Q: A leucine sits on a helix of this phage tail assembly protein, from the Terrabacteria group, with charged residues on either side. How does a nanobody meet that surface?

Target: MLATEVPFTLPRGVLDSSGALHRDGVMRLATARDEIEPLRDPAVRANGAYLSVLLLARTVVRVGGIEPVTPEILENMFAVDFDHLQRLYERLNASGEVVGTVTCPGCGDAFDVDLSAIEDGGLGG

Starting nanobody: QLQLVESGGGLVQAGGSMRLSCAASRNIASYLVGWHRQAPGKQRELVAKIFRTVTDYADSVKGRFTISRDNTKNTVYLQMNSLKVEDTAVYYCAAVDIFRGAEYWGQGTQVTVSS

The two are predicted to dock like this:
Amino acid sequence: MLATEVPFTLPRGVLDSSGALHRDGVMRLATARDEIEPLRDPAVRANGAYLSVLLLARTVVRVGGIEPVTPEILENMFAVDFDHLQRLYERLNASGEVVGTVTCPGCGDAFDVDLSAIEDGGLGG
Amino acid sequence: QLQLVESGGGLVQAGGSMRLSCAASRNIASYLVGWHRQAPGKQRELVAKIFRTVTDYADSVKGRFTISRDNTKNTVYLQMNSLKVEDTAVYYCAAVDIFRGAEYWGQGTQVTVSS
Repeated sequence: MLATEVPFTLPRGVLDSSGALHRDGVMRLATARDEIEPLRDPAVRANGAYLSVLLLARTVVRVGGIEPVTPEILENMFAVDFDHLQRLYERLNASGEVVGTVTCPGCGDAFDVDLSAIEDGGLGG
Repeated sequence: QLQLVESGGGLVQAGGSMRLSCAASRNIASYLVGWHRQAPGKQRELVAKIFRTVTDYADSVKGRFTISRDNTKNTVYLQMNSLKVEDTAVYYCAAVDIFRGAEYWGQGTQVTVSS
């Protein structure tokens, strides 16, 4: 089964209302709806860069015990942590093609595979 | 630095069609790209935008304008059909790197719709 969620560890971490620090979290792959709906948000019309906040709010499933991860939480993150999530999102969703990570059972190496290119859907374009 | 160059503007009669092009100096496949317009004495307004394959339009142009892209040419297009006099404006292409916050603008191309 291909993984649709990827764990991450933030460089600094997010403080919750109790003062506890959360560094470990999970991001899932974006669906088409995850990109369609934020593009139409009035905040993005006013500020195109806000699109990244809305994309992350939909795809960052949790940070430690923090769930849901709201736009407000993302806006108040340390800049280095926010940058970390933006880069992760970009890597996970950047091809415009379906990408899976597979692990070689014989050697333990992990590598990315373009699933849109599989024979009946093609591995090669 | 990313450079954007608009082309395709000019004079057209109402009811006519025109296609604008926005050529980028490097790959913009991951950018939020939009067409904006500014009529004399008015504020600049968003007309259409595209992110990856997803598009959105201002209500005033829905059904008449189509934004599209050709990533092999680093180019974004605005097909404008059923043009009206009120579509007269300078049209600007803008590209936003949503992950790094950088915003780039072209110089604009004049579209004039005569009655």

A: Every structure and binding effect here is a model's prediction, plausible but unmeasured. Numbering is sequential along each chain, with no antibody scheme. That leucine is target L39, and the binder's CDR2 surrounds it with K49, F51, V54 and D56. Binder R52 pairs with target E35, and binder D56 with target R45. In CDR3, I98 lies against target L51 and S52, while F99 reaches target Q86, Y89 and E90. Each mutant is built on the best design so far, the incumbent, and compared with it.

Q: Does K49->F make this nanobody a better binder?

A: No, a worse one is predicted, so the starting design stays. The lysine rests on target L39 and hydrogen-bonds to its backbone, despite sitting near the positive target R45. Phenylalanine cannot make that bond, but the mutant has no reliable placement, leaving the cause uncertain.

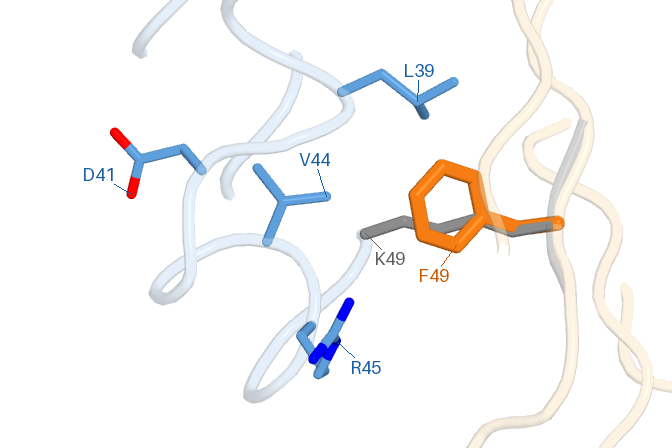
K49->F overlaid on the earlier pose, with the old side chain gray, the new one orange, and target L39, D41, V44 and R45 blue. Here and below, any dashes link polar atoms that lie close in one sampled model; some don't hold up in repeat predictions, and the text doesn't count them.

Q: What does V54->Y/V96->T do to the strength of the complex?

A: It strengthens the modelled complex, and this mutant becomes the incumbent. In CDR2, Y54 keeps target I36 and trades L39 for A32 and E35. In CDR3, T96 touches target A49 as valine does. The mutations arrive together, so neither can take the credit.

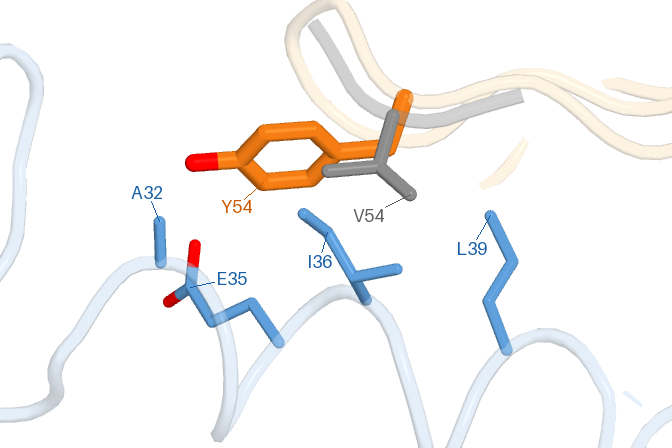
V54->Y beside target A32, E35, I36 and L39.

Q: Does the K49->F/A102->K mutant lose affinity for the target?

A: Yes, a large loss is predicted, and neither mutation is kept. F49 still touches target L39 but lacks the hydrogen bond. Binder F51, Y54 and I98 also lose their packing against target L55, A32 and S52, respectively. Position 102 in CDR3 has no lasting contact either way. The rigid ring may unsettle the interface, though the added lysine could contribute.

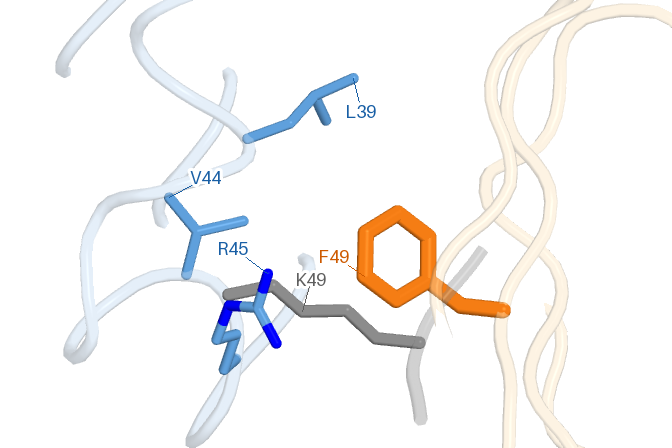
K49->F beside target L39, V44 and R45.

Q: Does T96->Q/I98->L make a better binder?

A: No, a far worse one by prediction, so the incumbent stands. Its T96 touches target A49, while its I98 lies on target L51 and S52 and makes backbone hydrogen bonds to S52 and Q86. The mutant cannot be placed with confidence. This stretch of CDR3 may be sensitive to shape, but either mutation could be responsible.

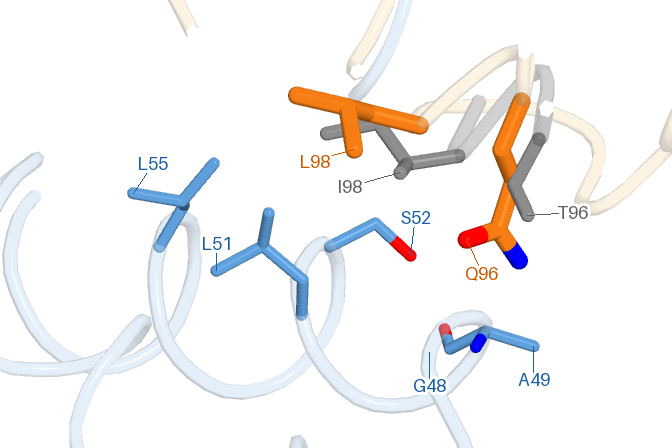
T96->Q/I98->L with target G48, A49, L51, S52 and L55.

Q: What does K49->M do to the strength of the complex?

A: It is predicted to strengthen it, and M49 is carried forward. Methionine keeps target L39 and adds V44, though the hydrogen bond to L39 goes, as does one from binder F99's backbone to target Q86. Removing a positive charge near target R45 probably helps. Phenylalanine removes it too, so a flexible chain may be what makes the exchange worthwhile.

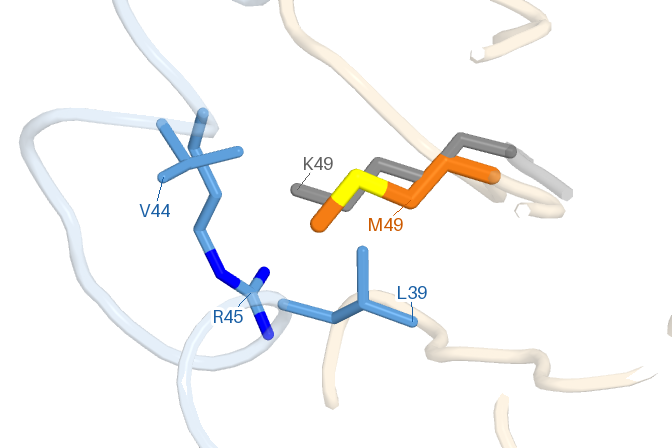
K49->M beside target L39, V44 and R45.

Q: Does the T53->S mutant lose affinity?

A: No, predicted affinity is about the same, and the incumbent keeps T53. Neither side chain at this CDR2 position steadily touches the target, so the missing methyl group presumably matters little.

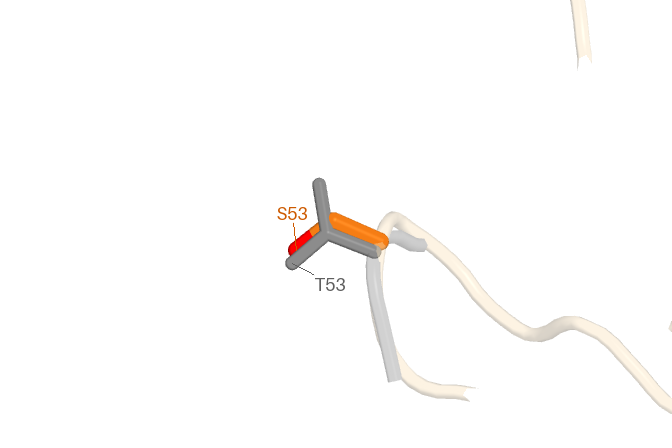
T53->S, with no target residue near enough to draw.

Q: Does Y54->R/F99->V improve the binder?

A: No, it is modelled as worse and is dropped. R54 keeps the tyrosine's neighbours and adds a salt bridge to target E35, while binder R52 gains target N93 and A94. But V99 retains only target Q86, losing Y89 and E90, and binder M49 and I98 also shed contacts. Losing the broad ring at 99 may outweigh the new charge pair, though the effects are not separated.

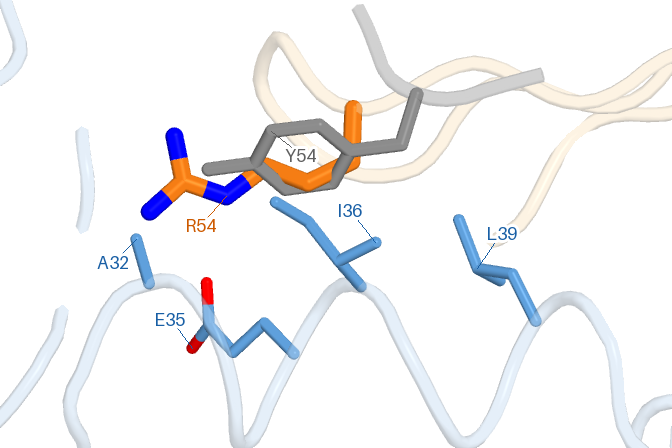
Y54->R beside target A32, E35, I36 and L39.

Q: What does E103->Y do to the strength of the complex?

A: It weakens the computed complex, so E103 stays. Neither residue at this CDR3 position holds a target contact. Binder I98 loses its packing on target S52, hinting at a shift in the loop, but the contacts offer no direct explanation.

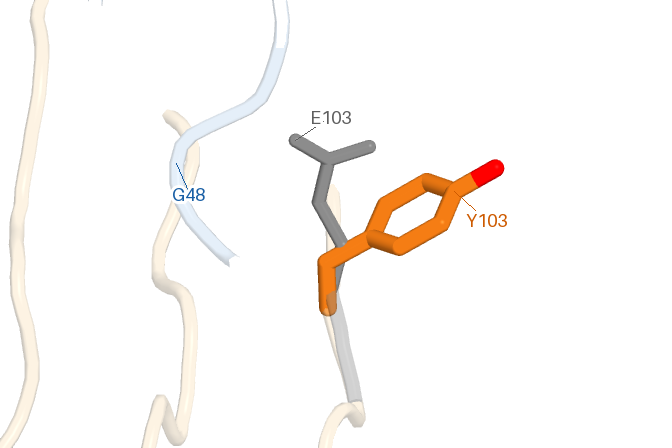
E103->Y with target G48.

Q: Does the I98->L mutant lose affinity?

A: Yes, predicted affinity falls, and I98 remains. Leucine still meets target L51 and S52 and keeps the backbone hydrogen bond to Q86, but loses the one to S52. Next door, binder F99 trades target Y89 for R87. Moving the side chain's branch point apparently changes how the loop sits, even with similar hydrophobicity.

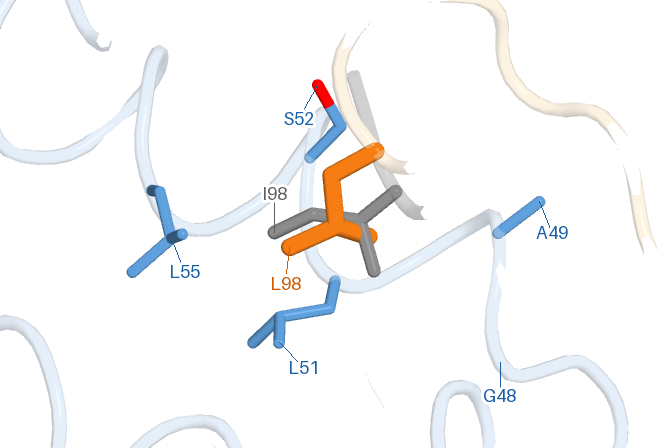
I98->L among target G48, A49, L51, S52 and L55.

Q: Does R52->Y make a better binder?

A: No, the prediction is far worse, and R52 is retained. This CDR2 arginine lies against target E35 and forms a salt bridge with it, which neutral tyrosine cannot do. No dependable binding geometry emerges for the mutant, suggesting that the charge pair is an anchor.

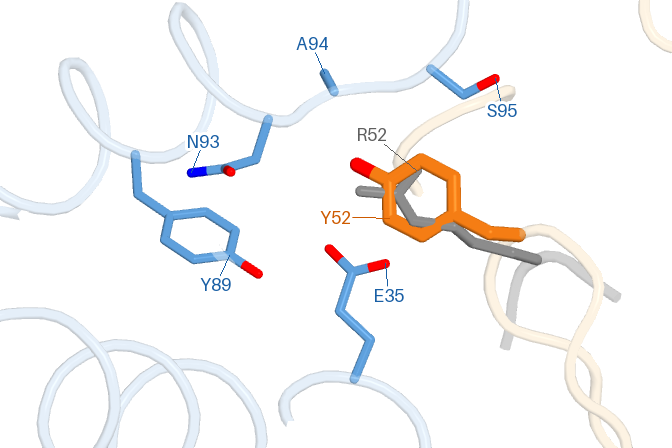
R52->Y with target E35, Y89, N93, A94 and S95.

Q: What does Y54->I do to the strength of the complex?

A: It is expected to weaken it, so the incumbent is unchanged. Isoleucine keeps target E35 and I36 but exchanges A32 for L39. A side chain branched close to the backbone may fit awkwardly against this helix.

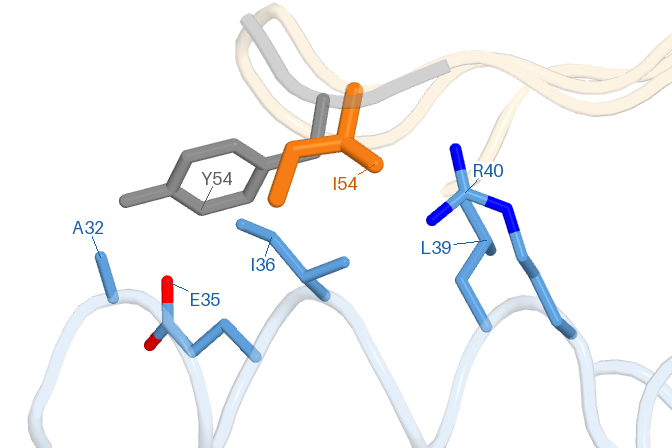
Y54->I beside target A32, E35, I36, L39 and R40.

Q: Does the Y54->A mutant lose affinity?

A: No, it gains predicted affinity and becomes the incumbent. Alanine still touches target E35 and I36, though not A32. Binder R52 picks up target N93, while binder M49 loses target V44. With alanine ahead of tyrosine and isoleucine behind, size alone cannot explain the order. Perhaps a methyl group lets CDR2 settle with no branch or ring to accommodate.

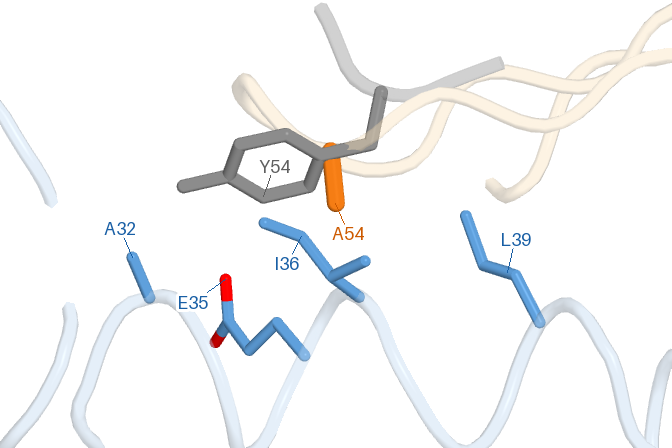
Y54->A beside target A32, E35, I36 and L39.

Q: Does T96->Y/R100->H make a better binder?

A: No, a worse one in the model, and both are discarded. The incumbent's T96 now rests on target G48, whereas Y96 finds no stable partner. Binder R100, paired with target E90 in the starting design, has no steady contact by now, and H100 only grazes E90. Binder R52 also loses target N93. Tyrosine may be too bulky at 96, but its share is unclear.

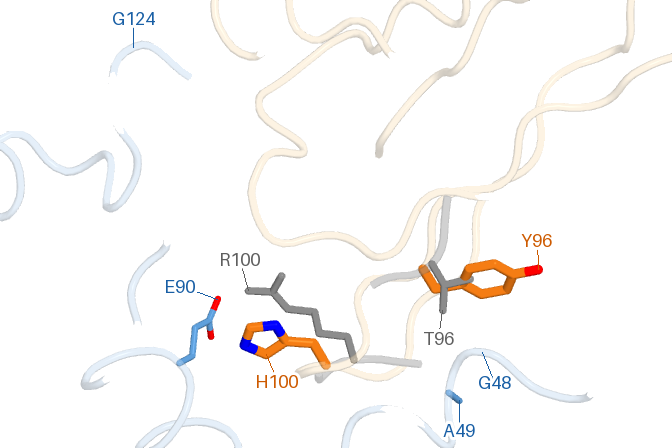
T96->Y/R100->H with target G48, A49, E90 and G124.

Q: What does L32->D/D56->A do to the strength of the complex?

A: It greatly weakens the predicted complex, so the incumbent holds. L32 in CDR1 covers target G48 and L51, while D56 in CDR2 lies against target L39 and R40 and forms salt bridges with R40 and R45. The mutant has no trustworthy placement. Putting a charge on a nonpolar patch and removing the arginines' partner could each be costly.

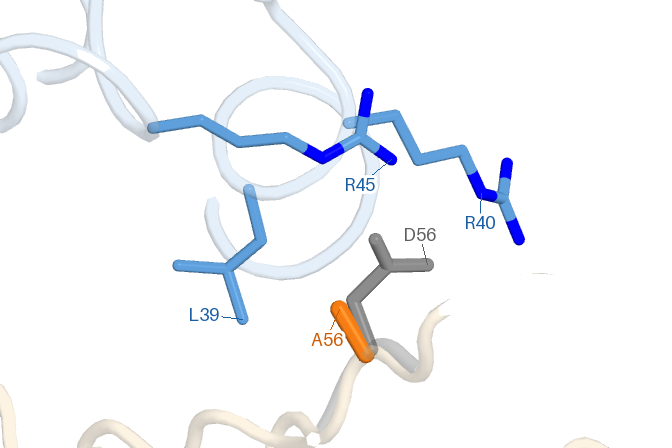
D56->A overlaid on the earlier pose, with target L39, R40 and R45.

Q: Does the T96->D/R100->T mutant lose affinity?

A: Yes, a loss is computed, and the pair is set aside. D96 touches target G48 just as threonine does, and position 100 stays unengaged, so the contacts don't explain it. One possibility is the cost of stripping water from an aspartate with no positive partner.

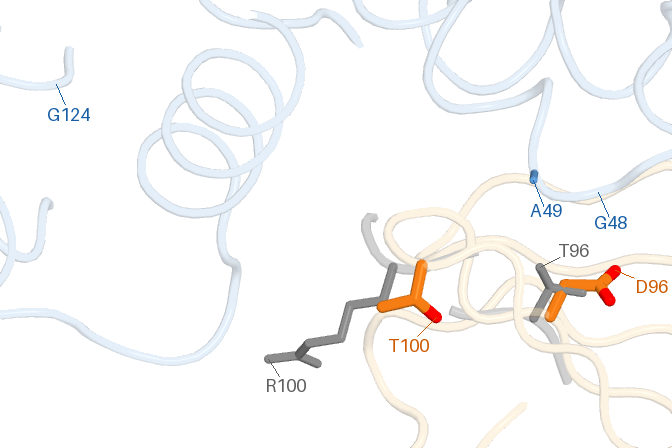
T96->D/R100->T with target G48, A49 and G124.

Q: Does I98->E improve the binder?

A: No, it is predicted to bind worse, and isoleucine stays. Glutamate keeps target A49 and L51 and adds hydrogen bonds with S52 and Q86, but no longer packs against S52. Those bonds probably fail to repay the cost of burying a charge beside nonpolar residues.

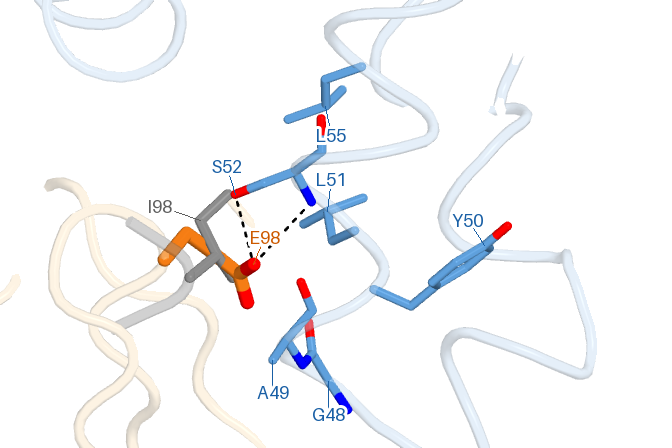
I98->E among target G48, A49, Y50, L51, S52 and L55.

Q: What does R100->Q do to the strength of the complex?

A: Nothing notable is predicted, so the incumbent keeps R100. Neither arginine nor glutamine holds on to the target here, which suggests that this charge contributes little.

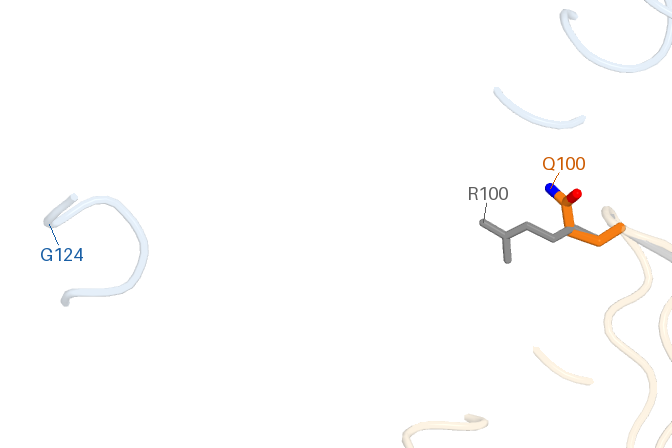
R100->Q with target G124.

Q: Which design comes out best overall?

A: The one carrying K49->M/V54->A/V96->T. It is predicted to bind far better than the start, and its interface is modelled with confidence.

Final nanobody: QLQLVESGGGLVQAGGSMRLSCAASRNIASYLVGWHRQAPGKQRELVAMIFRTATDYADSVKGRFTISRDNTKNTVYLQMNSLKVEDTAVYYCAATDIFRGAEYWGQGTQVTVSS

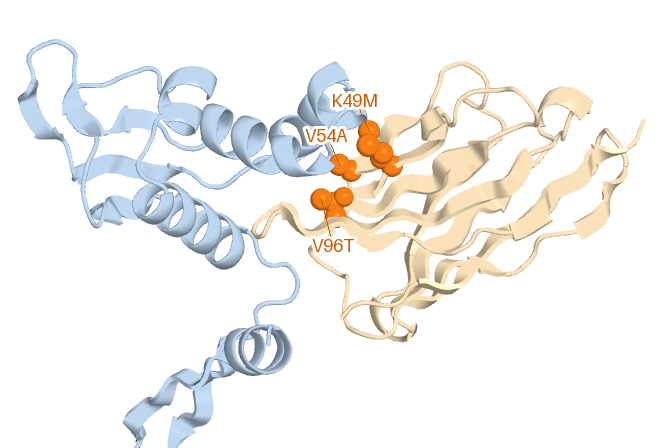
The whole final complex, with the target pale blue, the binder pale orange, and the side chains changed by K49->M/V54->A/V96->T as orange spheres.

Q: What does this target want from a binder?

A: The predictions favor a nonpolar centre flanked by matched charges. Binder M49 and F51 cover target L39, with flexible methionine preferred to lysine or phenylalanine at 49, while F51 itself is untested. They favor arginine at 52 for target E35, and a small alanine at 54 against target E35 and I36. An acidic D56 facing target R40 and R45 and a nonpolar L32 over target G48 and L51 also look useful, though they are only changed together.

In CDR3, the predictions favor isoleucine at 98 against target A49, L51 and S52. Less certainly, they favor a compact, uncharged residue at 96 and an aromatic ring at 99 reaching target Y89. Binder positions 53 and 100 tolerate serine and glutamine, but tyrosine at 103 is disfavored even without a steady contact. The main things to avoid are a ring at 49 or 52, isoleucine at 54, and a different branching pattern or a negative charge at 98, even when that charge brings extra hydrogen bonds.